# Side-chain swaps in a minibinder against a SnoaL-like protein

The target, a SnoaL-like domain-containing protein from Bacillota: MLTKLPQPVDAFFHAANGPDPDAFIANFTNNAILIDGAHEYSGINAIKEWSETDVFAAKVKYEVTNTVQRNQEIVVTARVDGNFDKTGLPDPLMLDHHFIIKEGKISRLTVQISKTSN

The starting design, an 87-residue minibinder: NSIPDQIIFYKYQLDMIQNKVDRMYEEGAPPETAERLEEMLEEIEEVLKELLENANEEERRELKALLRWIRELFRQLDEYIEQWELQ

Predicted structure:
Amino acid sequence: MLTKLPQPVDAFFHAANGPDPDAFIANFTNNAILIDGAHEYSGINAIKEWSETDVFAAKVKYEVTNTVQRNQEIVVTARVDGNFDKTGLPDPLMLDHHFIIKEGKISRLTVQISKTSN
Amino acid sequence: NSIPDQIIFYKYQLDMIQNKVDRMYEEGAPPETAERLEEMLEEIEEVLKELLENANEEERRELKALLRWIRELFRQLDEYIEQWELQ
């Protein structure tokens, strides 16, 4: 749907893939909220700690495959690969990233599994 | 999200937590790290137990396998904390 990502969203994936931790965290508002499954990370310090383990230490790489705007969210589907055990996971693993943008930065990110194609 | 989709997502989440436990052991992190990981596991455990209420037979088998994995992770974390306290 969207052929071009808003700047902070595009920069998020670019920095994650770099890897570039400083550029990654720069895309969030100070009070941003990340929801990753059952866990909520509030503020850039918590999100930075999350990224250090769950993105950068795990050497996660994202390949964006789809982008849609829904209501107040931009939903980006990406293939996710990295240093984690893939036994029993779909190949590829597809995650949906729901972004809310405020003042040119990410104010909320919710990570969810993409609906399976089966 | 459907129960099968949530099973896949939490399997991925438990993989990531297992990696955090392994790194904690390798790096010798303080016990507060283990306590934080236990809190994360408790949150996932609550979700998985709620999913069991509406799961079919196949989904229940998968959810119980994830709950067994969580119990093993708790065992690893409890052992780490105990060893730290004995030093």

The binder's first helix lies along a hydrophobic stretch of the target formed by Phe84, Leu89, Pro90, Leu93, Leu95 and Ile113, with the acidic Asp36, Asp54 and Asp85 nearby. Its second helix meets the target's His39. All structures here are computed, and every change in binding is predicted rather than measured.

## Round 1: Gln18Arg

What does a positive charge on the first helix do? The design comes out slightly or more plainly ahead in the prediction and becomes the best design so far. Neither side chain holds a steady target contact, so direct contacts don't explain the gain, though binder Gln13 adds a hydrogen bond to the backbone of target Asp36.

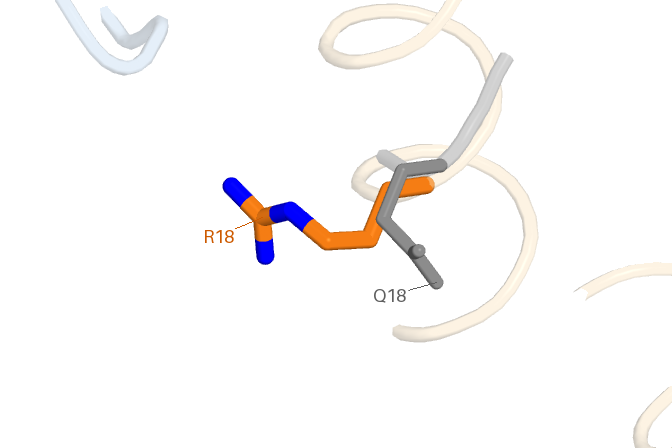
Gln18Arg, with no target residue near enough to draw; close-ups show old side chains in gray, new ones in orange and target residues in blue. Each close-up shows one of several predicted models, with close polar atoms joined by dashes; the description keeps to bonds found in a majority of the models.

## Round 2: Ile8Tyr + Phe9Asn + Gln13Ser

How does the first helix take three swaps together? The variant falls far behind in the prediction and is dropped. It has no reliable modelled placement. Previously, Ile8 rested on the target's Pro90 and Ile113, Phe9 on a patch including Leu95 and Ile113, and Gln13 hydrogen-bonded to Asp36. Disrupting these together plausibly unseats the helix, but no single swap can be blamed.

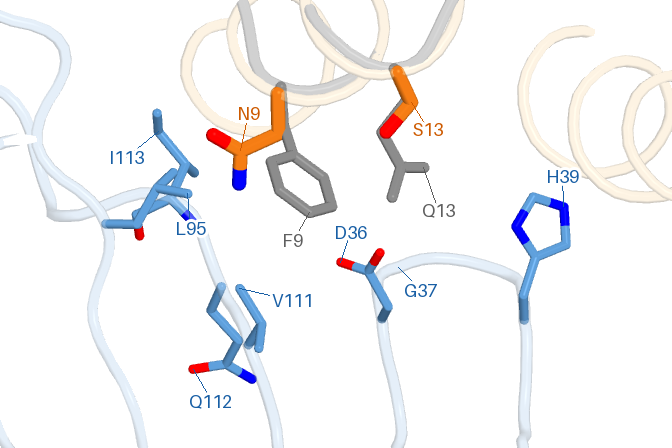
Phe9Asn and Gln13Ser, laid onto the earlier design's pose, near target Asp36, Gly37, Leu95 and Ile113.

## Round 3: Tyr12Phe + Arg23Tyr

What if the first helix loses a hydroxyl and gains a ring? This pair comes out far behind in the prediction and is not kept. Phe12 retains the tyrosine's contacts with target Phe84, Leu89, Leu93 and Leu95, while Tyr23 lies against Thr53 and Ala57, which arginine only grazed. Gln13 loses its bond to the target backbone and Met16 leaves target Ala58, but these changes hardly explain so large a drop.

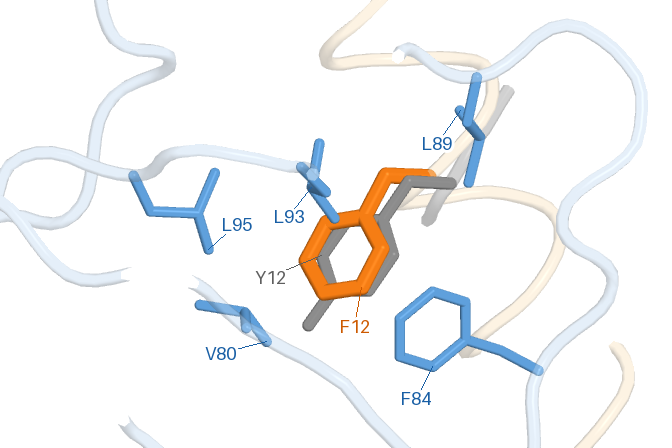
Tyr12Phe among target Val80, Phe84, Leu89, Leu93 and Leu95.

## Round 4: Met40Ile + Ile44Tyr

What happens when the second helix changes? The prediction puts this variant ahead, making it the best design so far. Ile40 still touches target His39, without Met40's backbone hydrogen bond. Tyr44 lies against target Ala38, whereas Ile44 touched His39. Covering more of this edge may help, even as Gln13 loses its bond to the target backbone, but the swaps share the credit.

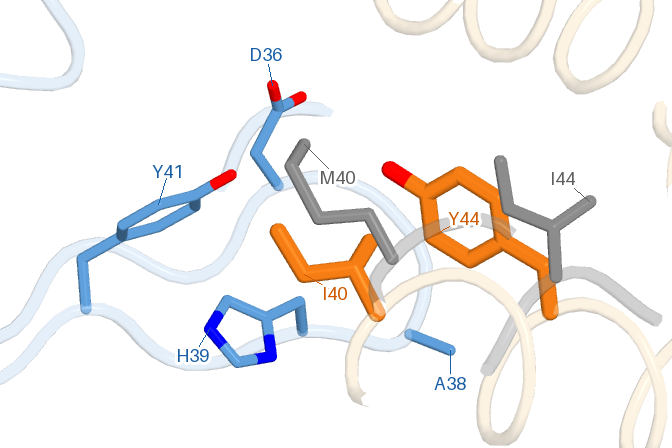
Met40Ile and Ile44Tyr beside target Asp36, Ala38, His39 and Tyr41.

## Round 5: Asn1Leu + Tyr12Phe + Arg23Tyr

How does round 3's pair fare now, with leucine at the binder's tip? It comes out about level in the prediction, so nothing is adopted. Leu1 touches target Ile113 but loses asparagine's hydrogen bond to that backbone. Phe12 and Tyr23 sit as in round 3, and binder Arg36 gains a salt bridge with target Glu49. The pair's effect apparently depends on the surrounding sequence.

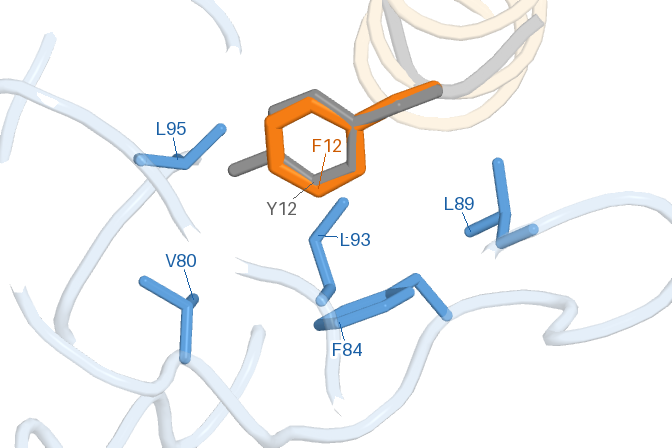
Tyr12Phe facing target Phe84, Leu89, Leu93 and Leu95.

## Round 6: Tyr12Phe + Asp15Gly + Arg23Tyr

And with glycine at position 15 as the pair's companion? This combination comes out ahead in the prediction, and all three swaps enter the best design so far. Asp15, on the first helix, hydrogen-bonded to the backbone of target Asp85 but put two negative charges close together. Gly15 scarcely reaches that residue, and binder Arg18 now forms a salt bridge with it. Phe12 keeps its hydrophobic neighbours, and Tyr23 covers target Thr53 and Ala57. Relief of repulsion is a likely contributor, although Asp15Gly is not tested alone.

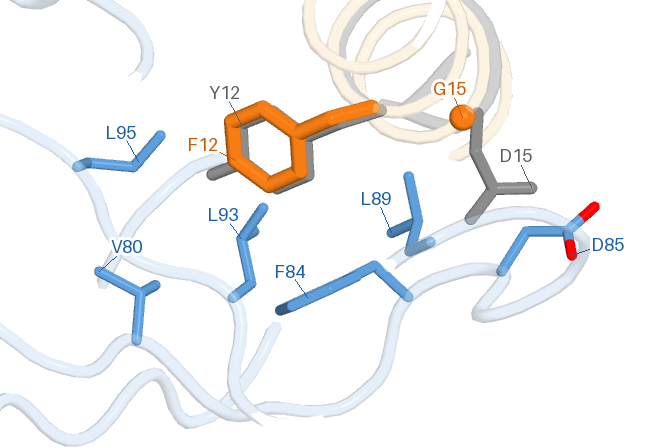
Tyr12Phe and Asp15Gly near target Phe84, Asp85, Leu89, Leu93 and Leu95.

## Round 7: Ile8Leu + Arg18Gln

What follows from reshaping position 8 and restoring Gln18? The design slips behind in the prediction and is set aside. Leu8 keeps target Pro90 and adds Ile113, but Gln18 cannot make the salt bridge with target Asp85. That loss is a plausible cause, consistent with round 1's preference for arginine, though binder Phe9 also leaves target Leu95.

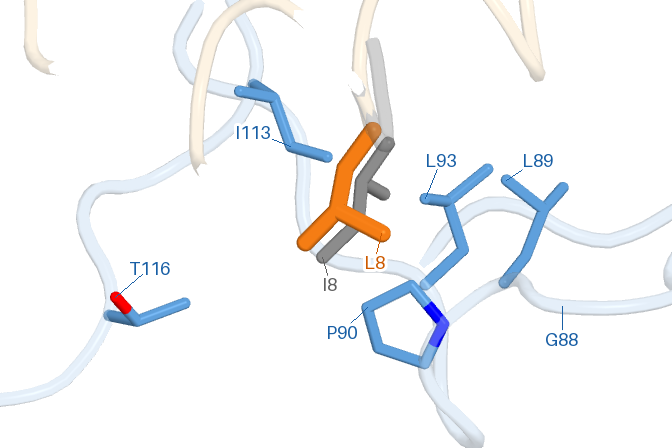
Ile8Leu near target Leu89, Pro90, Leu93 and Ile113.

## Round 8: Glu43Asn + Asn54Asp

Does relocating a negative charge on the second helix matter? The prediction is essentially unchanged, and the best design so far stands. Like glutamate, Asn43 hydrogen-bonds to target His39; it also touches Ala38 and bonds to its backbone. Binder position 54 makes no lasting target contact either way.

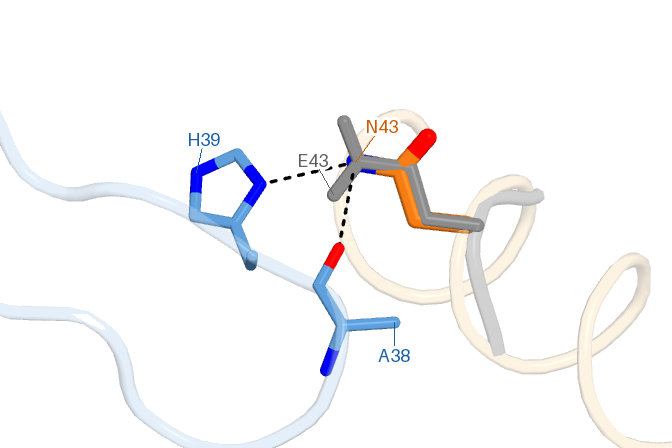
Glu43Asn beside target Ala38 and His39.

## Round 9: Ile8Ala + Met24Val + Tyr25Lys

What about swaps toward both ends of the first helix? They land far behind in the prediction and are discarded. Ala8 still touches target Pro90, and positions 24 and 25 have no steady target contact before or after. However, neighbouring Tyr23 loses target Thr53 and Ala57, and Gln13 loses its packing against Asp36. The swaps may disturb how the helix sits.

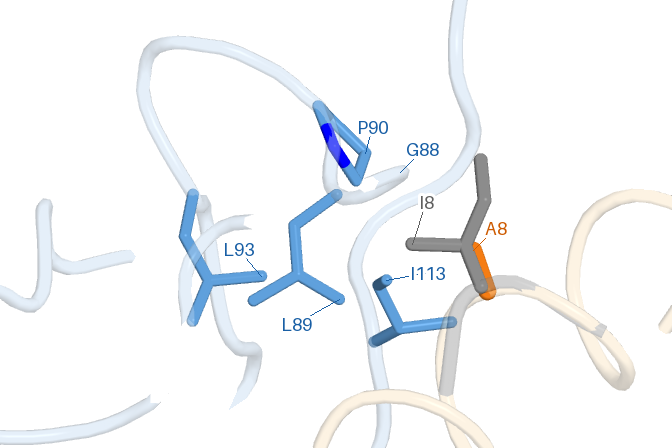
Ile8Ala near target Leu89, Pro90, Leu93 and Ile113.

## Round 10: Gly15Tyr + Tyr44Arg

How do a ring at 15 and a charge at 44 fare? The variant comes out far behind in the prediction and goes no further. Tyr15 fills the space by target Asp85, Thr87 and Leu89, bonding to Thr87's backbone. Arg44 trades contact with target Ala38 for a bond to Asp36's backbone, and binder Tyr10 loses its bond to Ala38. Losses around Ala38 may outweigh the new contacts, or Tyr15 may crowd the loop.

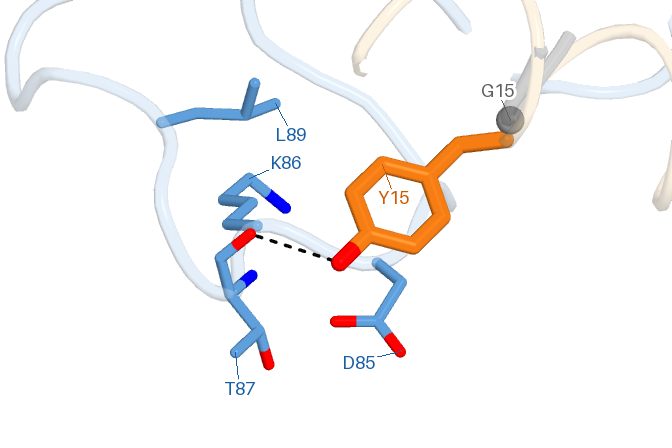
Gly15Tyr against target Asp85, Lys86, Thr87 and Leu89.

## Round 11: Thr33Val

Does replacing a hydroxyl with a methyl on the second helix register? The two designs are about even in the prediction, so Thr33 stays. Neither residue holds a steady target contact, which fits the indifference.

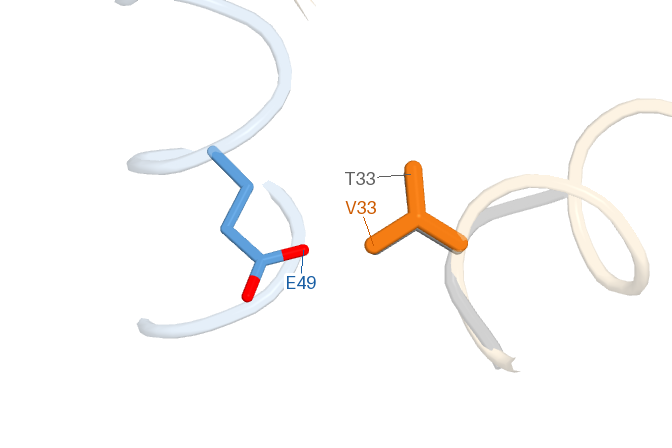
Thr33Val near target Glu49.

## Round 12: Asn1Leu + Glu27Lys + Thr33Val

What if Val33 comes with a hydrophobic tip and a charge reversal? The prediction again shows a near tie, and none is kept. Leu1 settles against target Ile113 and Lys115, which asparagine only brushed. Position 27, on the first helix, stays clear of the target, and Val33 just grazes target Glu49. These peripheral changes seem to count for little.

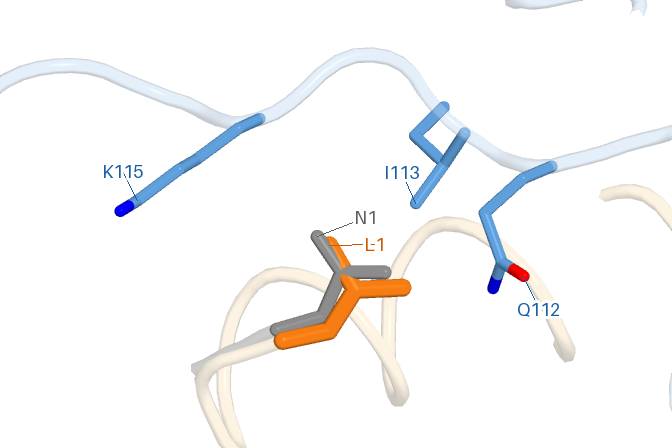
Asn1Leu near target Gln112, Ile113 and Lys115.

## Round 13: Phe12Trp + Arg36Asn

What comes of a larger ring at 12 and a neutral residue at 36? The design comes out behind in the prediction, so Phe12 and Arg36 remain. Trp12 keeps phenylalanine's partners and adds target Val111, while binder Phe9 loses Leu95. On the second helix, Asn36 gives up the salt bridge with target Glu49. Crowding, the lost charge pair or both could be responsible.

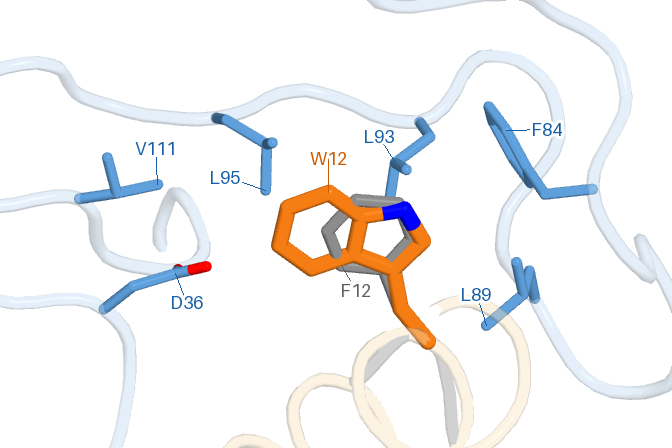
Phe12Trp among target Phe84, Leu89, Leu93, Leu95 and Val111.

## Round 14: Tyr44Ile + Asn54Glu

What if position 44 returns to isoleucine while 54 turns acidic? The prediction places this behind, and it is dropped. Ile44 hardly reaches target Ala38, where tyrosine packed, and binder position 54 remains out of contact. Since an acid at 54 accompanied a level result in round 8, the missing ring is the likelier cause.

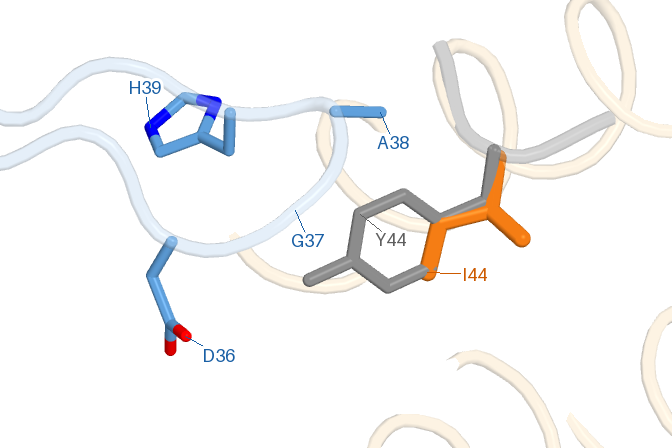
Tyr44Ile near target Asp36, Gly37, Ala38 and His39.

## Round 15: Phe9Ile

Can isoleucine stand in for the ring at position 9? It comes out behind in the prediction, and Phe9 stays. Phenylalanine spans the target's Gly37, Leu95, Val111, Gln112 and Ile113; isoleucine reaches only Gln112 and Ile113. Binder Asp5 also loses its hydrogen bond to target Thr116. This lone swap suggests that the patch needs the ring's breadth as well as hydrophobicity.

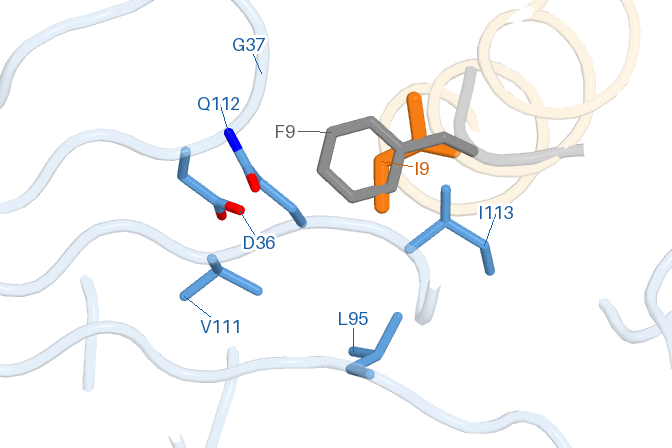
Phe9Ile facing target Gly37, Leu95, Val111, Gln112 and Ile113.

## Round 16: Asn1Leu + Ile8Ala + Leu37Ile

How does Ala8 fare in different company? It comes out roughly level in the prediction, leaving the best design so far unchanged. Ala8 keeps target Pro90, Leu1 lies against Ile113 and Lys115, and binder position 37, on the second helix, makes no steady target contact. This points toward Met24Val or Tyr25Lys as the trouble in round 9, unless the other swaps here compensate for Ala8.

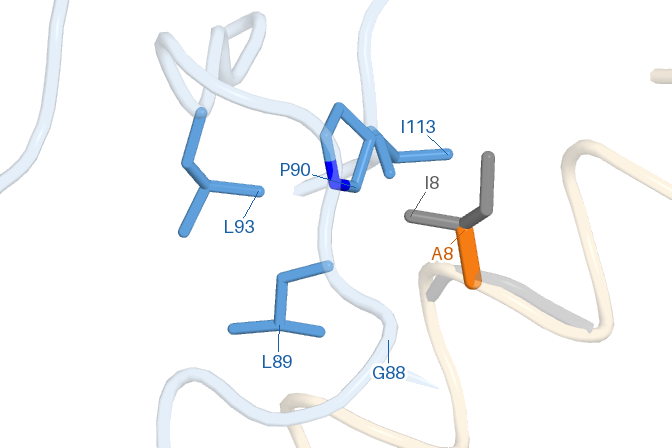
Ile8Ala beside target Gly88, Leu89, Pro90 and Ile113.

## Round 17: Lys11Leu + Glu39Lys

What do a hydrophobic residue at 11 and a reversed charge at 39 bring? The prediction barely moves, and neither is retained. Leu11, on the first helix, adds target Leu89 to lysine's contact with Gly88, while Gln13 loses its packing against target Asp36. Binder position 39, on the second helix, has no steady target partner in either form.

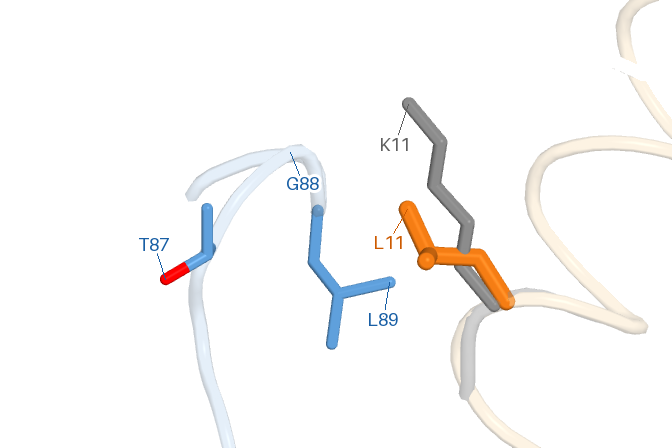
Lys11Leu beside target Thr87, Gly88 and Leu89.

## Round 18: Asp5Trp + Gly15Ile

What does more bulk along the first helix do? The variant is neither clearly ahead nor behind in the prediction, and is not adopted. Trp5 exchanges a hydrogen bond to target Thr116 for packing against Ile113, Lys115 and Ser117. Ile15 reaches target Asp85 and Leu89, but Phe9 loses Leu95 and Asn19 loses its bond to the backbone of target Asn83. Gains and losses may cancel, and glycine is evidently not the only workable residue at 15.

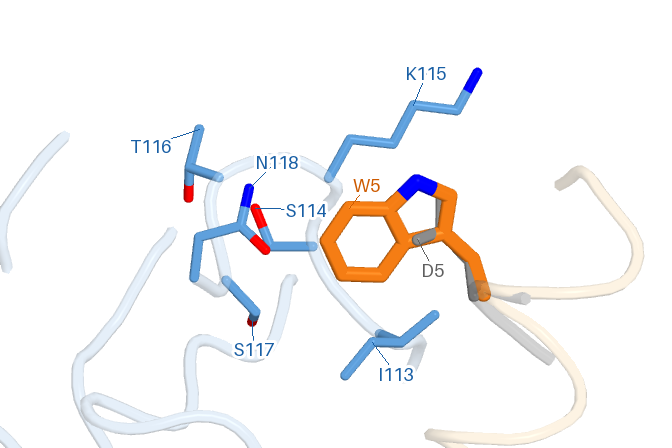
Asp5Trp near target Ile113, Lys115, Thr116 and Ser117.

## Round 19: Glu43Asn

What does Asn43 do alone? It draws about level in the prediction, so Glu43 stays. As in round 8, it preserves the hydrogen bond to target His39 and adds packing and a backbone bond at Ala38. A negative charge seems unnecessary here, and the extra contacts bring no clear predicted benefit.

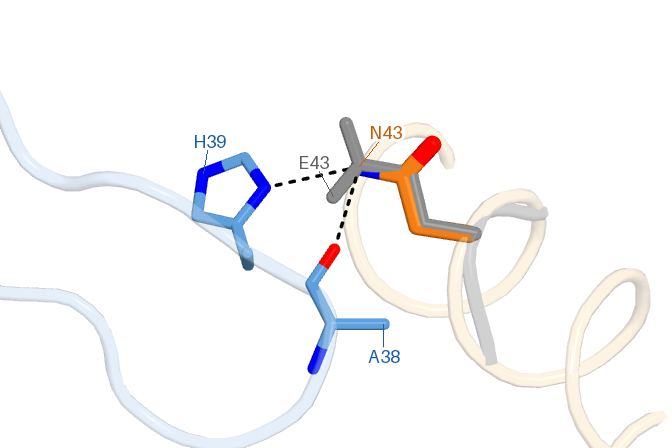
Glu43Asn next to target Ala38 and His39.

## What this target wants from a binder

The best design overall comes from round 6 and carries Tyr12Phe + Asp15Gly + Gln18Arg + Arg23Tyr + Met40Ile + Ile44Tyr. It comes out far ahead of the start in the prediction, with a confidently modelled interface.

Its sequence: NSIPDQIIFYKFQLGMIRNKVDYMYEEGAPPETAERLEEILEEYEEVLKELLENANEEERRELKALLRWIRELFRQLDEYIEQWELQ

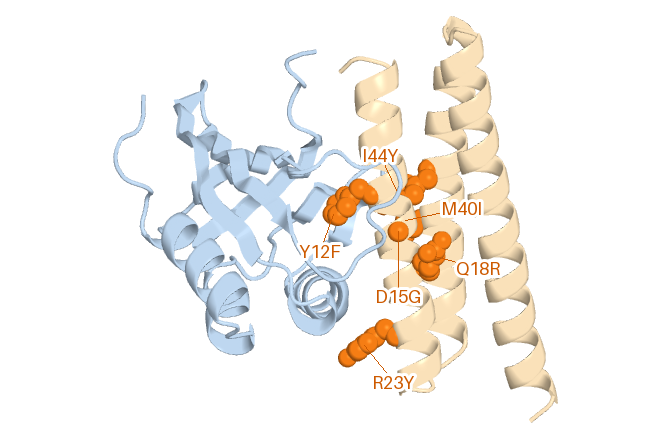
The final complex, with the target in pale blue, the binder in pale orange and side chains that differ from the start as orange spheres.

The predictions favor two aromatic anchors on the binder's first helix: Phe9 over the target's Gly37, Leu95 and Ile113, and Phe12 among Phe84, Leu89, Leu93 and Leu95. Around them, they favor complementing the target's acids, with an uncharged position 15 and Arg18 facing Asp85, Lys20 facing Asp54, and Arg36 facing Glu49. Binder Gln13 bonds to target Asp36, and Tyr23 covers Thr53 and Ala57. On the second helix, the favored arrangement has Tyr44 against target Ala38, with Ile40 and a hydrogen-bonding residue at 43 against His39. Most of these preferences are inferred from grouped swaps or modelled contacts.

The predictions argue against shrinking Phe9 and, less directly, against removing the salt bridges, replacing Tyr44 or disturbing Met24 and Tyr25. Extra hydrophobic contact at peripheral positions 1, 5 and 11 brings no clear predicted gain in the combinations tried.